# Editing a minibinder against an MmcQ/YjbR family protein

The target is an MmcQ/YjbR family DNA-binding protein from a Gemmatimonadota bacterium.

Target sequence: MPSFLLNGRFLARFRDNDTVLVLQLATISERDVLMELDPRAFFFTEHYRNYPAVLVRLAEVARPLLIDVVREAWRHVASLPPPRPRKKPARGRKRRERSRGPAAA

Starting binder: LDEELERLLRSGDGGASREEAELIFRYVFAEETRRLGRPERLEFVELSPEEARRHPGAFPPPDEQ

Predicted starting complex, target first:
């Protein structure tokens, strides 16, 4: 399933033979607004009911609106803090007894 | 030249193809990266549902058929 990731976070995904775009939003209310604005183009399925995402029928959506919605989604995802880092295995796997490592300089 | 691409992408009276949607994402990436002056990382990847579930920061997982 072709997906766009921004800074390691989900931004968008194509599905249904590239006819539907799943787009990350900031809030569920934003999805509700888009669905009121253009209910032919914007929708959701049960899988996304409690998640802030909207599904877009690409054949129905006006391109100017798609550009604006993508830009706003982009700005939201880009504003998020980086994904919480896992332990750094390359360095921290043996930190329990650490010295400065090979400081033989 | 970016203004010409935006004008092209905004033109037309209906729908966006998959290719036009991809161009929109890449255009927004270039626009926002220049405007912010910081490195952003846009990746376009083909993920199986299993790989998507394992990908950090990706979610929700794809819904099933």

All structures and binding outcomes here are computed predictions, not measurements.

## Mutant 1

E40F/E43R/P56M is predicted to be helpful and replaces the starting binder as the reference. Binder loop residue 40 trades a hydrogen bond to target N7 for packing against L6, W74 and A78, a nonpolar patch that plausibly suits a ring. The binder's R43 keeps the backbone bond to target L5, which M56 only grazes. The new ring is the likeliest contributor, though it is not tested alone.

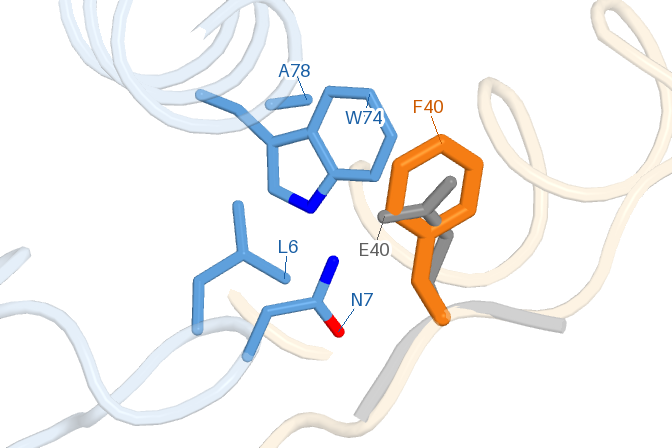
E40F, with the old side chain gray, the new one orange and target L6, N7, W74 and A78 blue. Each close-up shows one of several predicted models, with close polar atoms joined by dashes; the discussion ignores those that don't recur across predictions.

## Mutant 2

F25M/R43E/F44L is predicted to be tolerated, without gain, so the reference stays. In the binder's second helix, M25 still reaches target F4, L11 and V70 but lets go of A12, L21 and L23. On the binder's strand, L44 loses only target F14, and E43 keeps its backbone bond. Smaller hydrophobic side chains seem sufficient at 25 and 44.

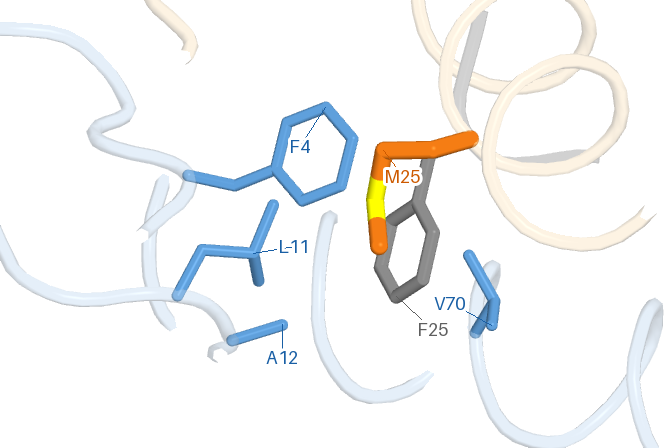
F25M beside target F4, L11, A12 and V70, with the old binder overlaid on the new pose.

## Mutant 3

The calculation disfavors G14Q/E20P. The binder's Q14 gains packing against target A62, but P20 gives up the salt bridge to target R63. Losing that charge pair, or constraining the helix with proline, could outweigh the new contact.

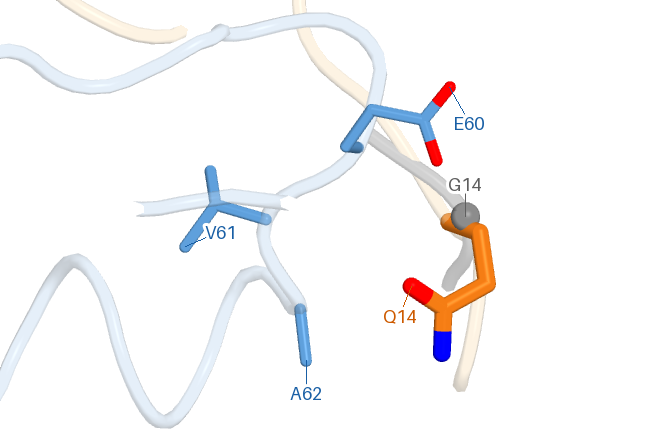
G14Q near target E60, V61 and A62.

## Mutant 4

E32D/L36V/L42D is expected to reduce affinity sharply. The binder's shorter D32 loses target R75, V36 falls away from target W74, and D42 abandons target F4. Backbone bonds from binder R41 and R43 to target N7 and L5 also vanish, suggesting that a carboxylate at this greasy site loosens the strand pairing.

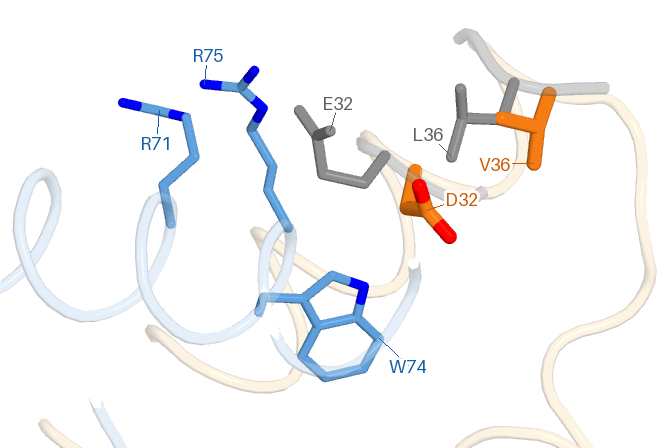
E32D and L36V facing target R71, W74 and R75.

## Mutant 5

F25W/F44K/D63W is far inferior by the score. The binder's W25 touches the same target residues as phenylalanine, though it may crowd them. Binder K44 loses target S3 and F14 and brings a charge against F4, which is probably costly. Near the binder's end, W63 picks up target H47 without rescuing the design.

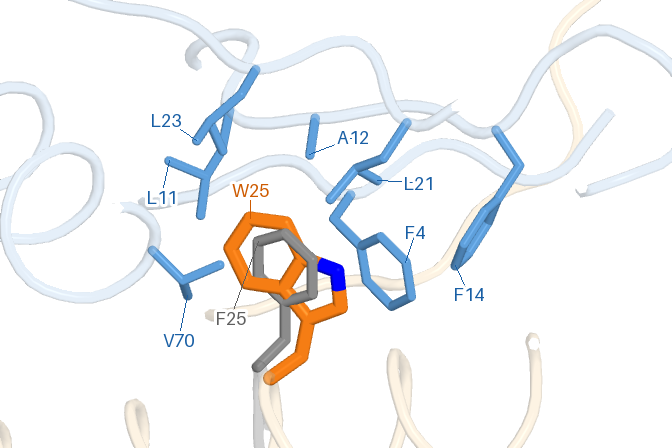
F25W among target F4, L11, A12, F14, L21, L23 and V70.

## Mutant 6

F40E/F44L/P60T is predicted to be harmful. Glutamate at binder position 40 recovers the hydrogen bond to target N7 and still touches W74, but leaves L6 and A78. Binder T60 loses the proline's packing on target F10 and Y51. Since F44L is tolerated in mutant 2, these nonpolar losses are the likelier causes.

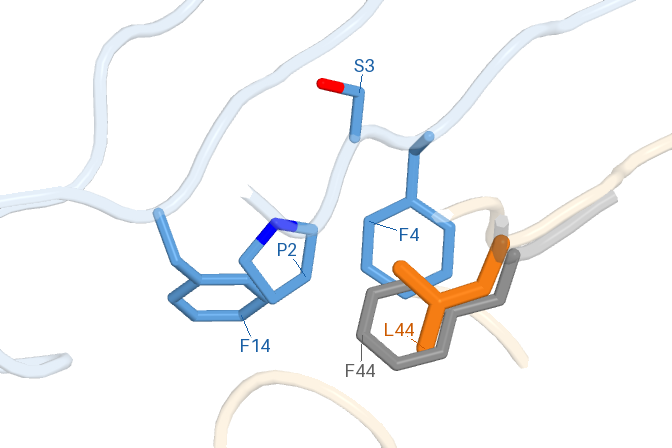
F44L beside target P2, S3, F4 and F14.

## Mutant 7

R18N/L42Y/E64Q is disfavored by the calculation. Neutral amides remove the salt bridges from binder R18 to target D18 and from binder E64 to target R15, along with packing on target P2 and H47. The binder's Y42 stays on target F4, so the lost charge pairs offer the simplest explanation, although added bulk may matter too.

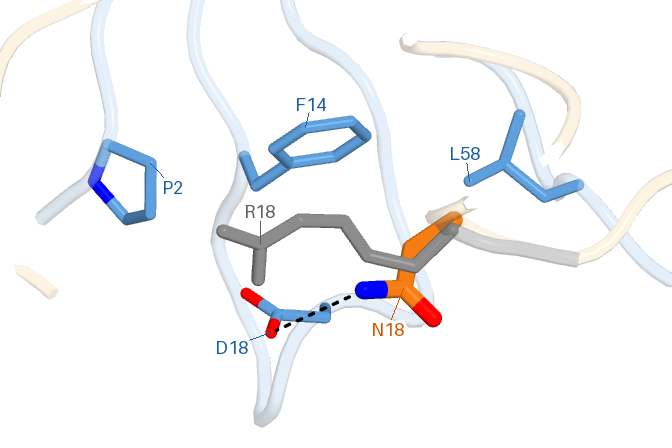
R18N near target P2, F14, D18 and L58.

## Mutant 8

G12A/F44L is level with the reference by the score and is not carried forward. The new methyl at binder position 12 meets target P64, while binder L44 again gives up target F14. Both differences appear minor.

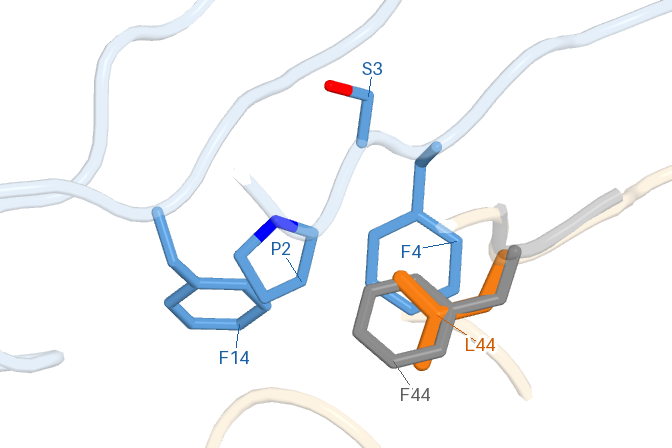
F44L against target P2, S3, F4 and F14.

## Mutant 9

L9Y/A16F/Y27H is predicted to be damaging. The binder's Y9 gains target P64 and I67, and its F16 spreads over target L58, V61, R63 and L66 while keeping its backbone bond. Binder H27 loses only a glancing touch on target R71. The contacts do not explain this result.

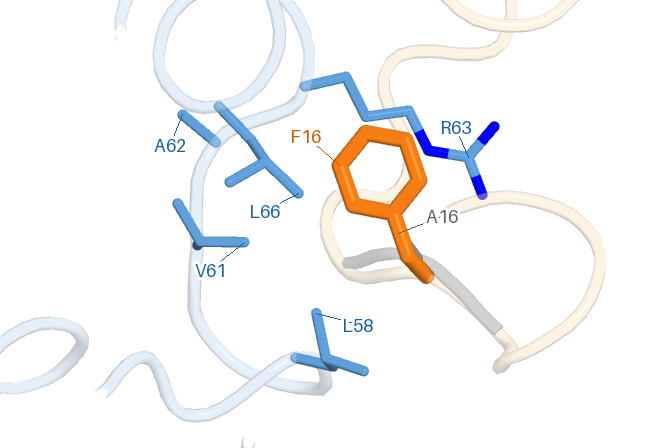
A16F with target L58, V61, A62, R63 and L66.

## Mutant 10

G15L/R18Y/F40Q is expected to reduce affinity. The binder's loop at 15 and 16 loses its backbone bonds to target L58, V61 and R63, perhaps because leucine cannot adopt the glycine's conformation. Binder Y18 also forfeits the salt bridge to target D18, and Q40 leaves target L6 and A78, so each edit is suspect.

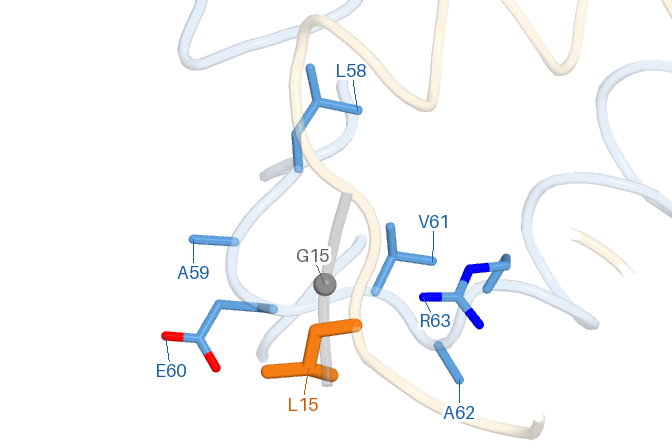
G15L along target L58 through R63.

## Mutant 11

G12I/G14R/H55Y is favored by the calculation and becomes the reference. The binder's R14 lies along target E60, V61 and A62, where glycine offered little, and neighboring binder D13 gains a backbone bond to target R63. Binder Y55 settles on target L5, whereas histidine had no stable partner, and I12 merely brushes target P64. A better seated loop and the new aromatic contact may both contribute.

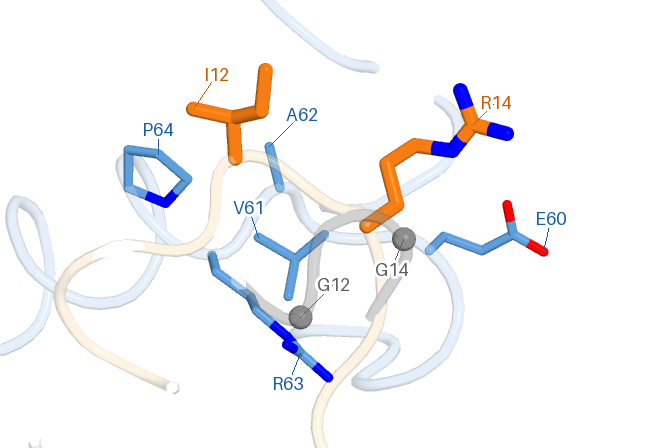
G14R and G12I along target E60 through P64.

## Mutant 12

R43E/F44L is predicted to be harmless, and the reference is unchanged. Binder position 43 holds target L5 through its backbone, which would explain its indifference to charge reversal. Binder L44 loses target F14 and meets S99, but that residue lies in a probably flexible tail and deserves little weight.

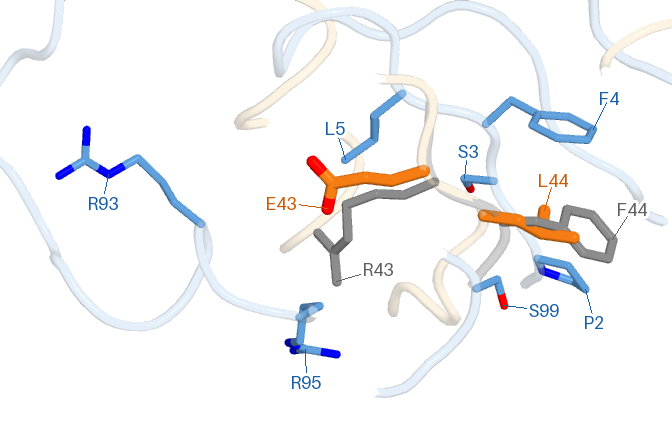
F44L and R43E with target P2 through L5, R93, R95 and S99.

## Mutant 13

By the score, R38Q/R41K/V45Y is inferior. The binder's K41 and Y45 preserve the contacts with target N7, S3 and L5, and Q38 loses only a faint touch on target A78. Binder R14 now approaches target R40, a possible repulsion, but the edited sites show no clear cause.

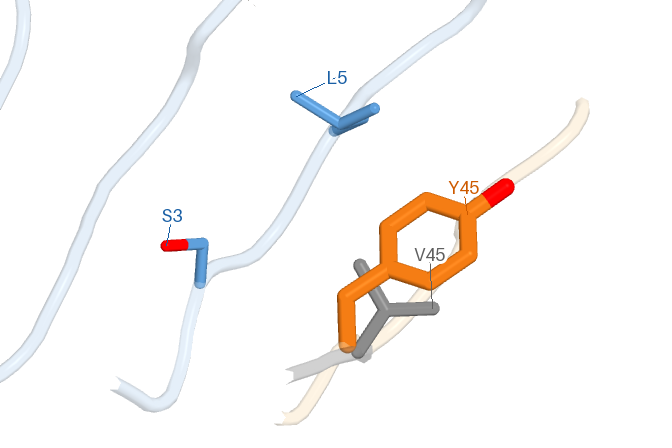
V45Y beside target S3 and L5.

## Mutant 14

D13E/F25M/F44L is expected to leave affinity about the same and is not adopted. Binder E13 keeps the backbone bond to target R63 and adds a salt bridge. The binder's M25 and L44 shed the same contacts as in mutant 2, again with no evident net cost.

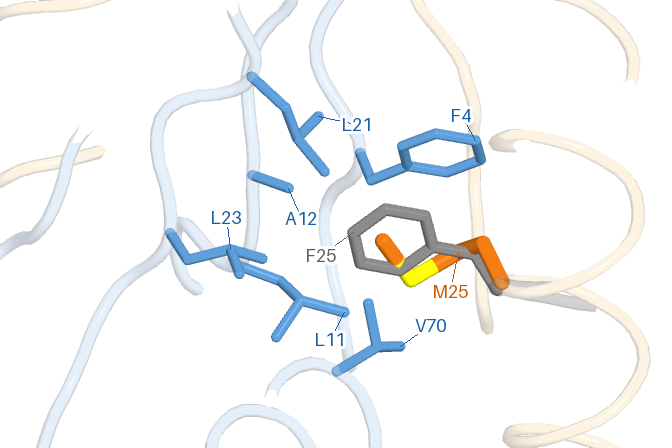
F25M among target F4, L11, A12, L21, L23 and V70.

## Mutant 15

S11R/R14G is predicted to be harmful. Returning binder position 14 to glycine removes its packing along target E60 to A62, and binder D13 loses its backbone bond to target R63. This fits a role for arginine in seating the loop, though binder R11, now bonded to target R63 through backbone, may share the blame.

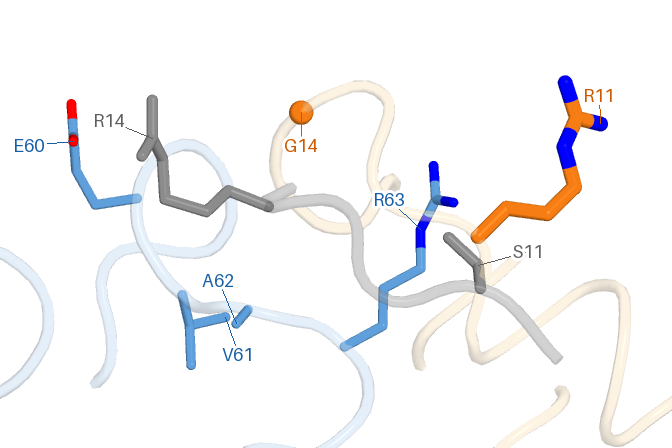
R14G and S11R near target E60 through R63.

## Mutant 16

E31D/F44L is expected to enhance affinity, and both edits enter the reference. The binder's D31 keeps the salt bridge to target R71, against which binder E32 now also packs. Binder F29 loses target W74, and L44 loses target F14. Because F44L appears in several neutral mutants, the shorter acid may be responsible, perhaps by positioning target R71 better, but it is not isolated.

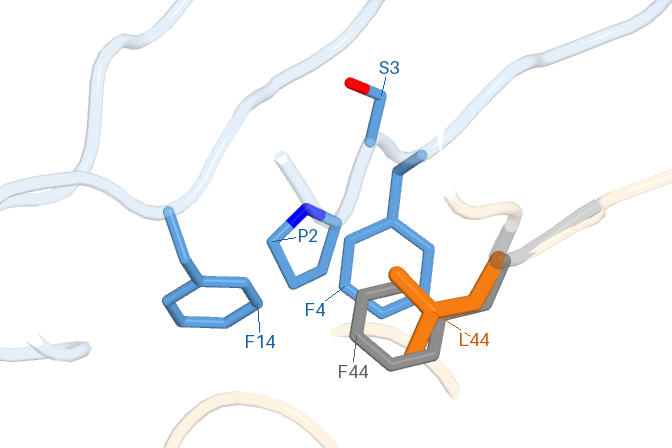
F44L next to target P2, S3, F4 and F14.

## Mutant 17

R14Q/E32D/E64N is strongly disfavored by the calculation. The binder's Q14 retains the hydrogen bond to target E60 but loses the salt bridge that arginine makes with target D38 in this reference. Binder D32 keeps its charge pair with target R75 but no longer reaches R71. Binder position 64 has no lasting contact either way, which points to the other edits.

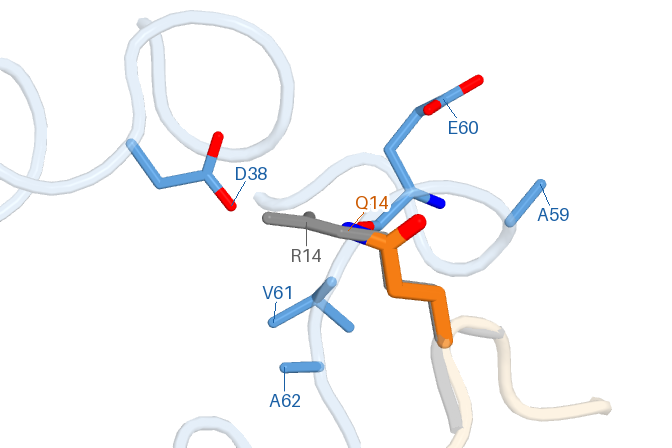
R14Q with target D38 and A59 through A62.

## Mutant 18

D13E/R14G/R41P is predicted to be severely damaging. The binder's G14 loses target D38 and E60 to A62, and E13 loses the backbone bond to target R63. That bond survives in mutant 14, so it probably depends on binder R14. Binder P41 also gives up part of the hydrogen bonding to target N7, while binder F29 and F40 slip off target L6.

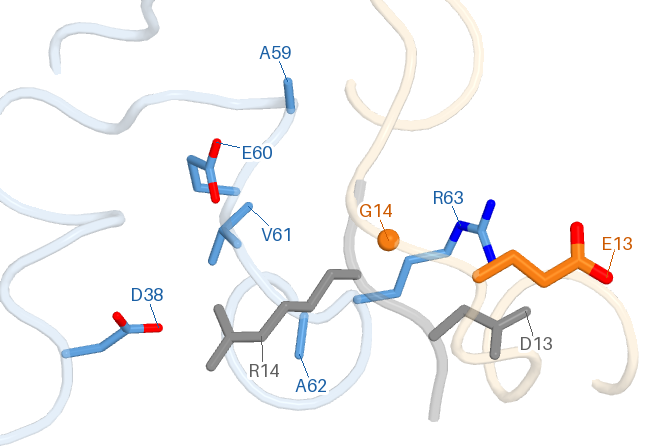
R14G and D13E with target D38 and A59 through R63.

## Mutant 19

R35W/L44Q/M56V is inferior by the score. Binder W35 removes a like charge near target R75 but finds no partner. The binder's polar Q44 keeps target F4 while losing P2 and S3, and its shorter V56 keeps target F10 while losing Y51. The reduced packing plausibly outweighs any electrostatic relief.

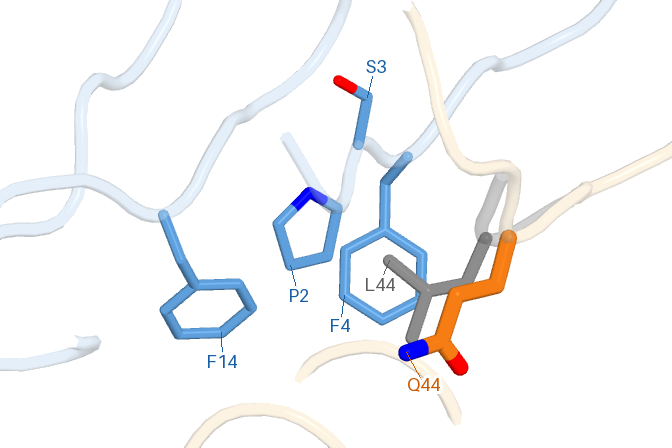
L44Q beside target P2, S3, F4 and F14.

## What the target wants from a binder

The best design is mutant 16, far superior to the start by the score and with a confidently predicted interface. It carries G12I/G14R/E31D/E40F/E43R/F44L/H55Y/P56M.

Final binder: LDEELERLLRSIDRGASREEAELIFRYVFADETRRLGRPFRLRLVELSPEEARRYMGAFPPPDEQ

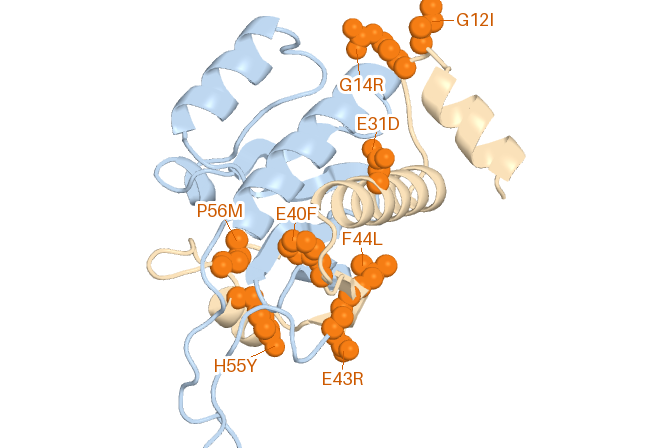
The final complex, with the target pale blue, the binder pale orange and side chains that differ from the start as orange spheres.

The predictions favor a hydrophobic helix face, with binder I24, F25 and V28 gathered around target V70, beside a strand paired with the target's first residues. Binder position 25 accepts phenylalanine or methionine, 44 accepts phenylalanine or leucine, and 42 does best as leucine, while 43 tolerates either charge. The favored designs also put aromatic rings at binder 40, against target L6, W74 and A78, and at binder 55, against target L5 and F10.

Around that core, the predictions favor arginine at binder 14 and glycine at 15, following target E60 to R63. They also favor matched charges: binder R18 with target D18, binder E20 with target R63, and binder D31 and the longer E32 with the target's R71 and R75 patch.

Since the edits come in groups, the cautions are inferences. The calculation tends to disfavor polar or charged side chains at binder 40, 42 and 44, shortening E32, removing R14 or R18, and introducing proline at 20 or 41. Extra aromatic bulk at binder 9, 16, 25 or 45 likewise appears only in disfavored mutants, even where it adds contacts.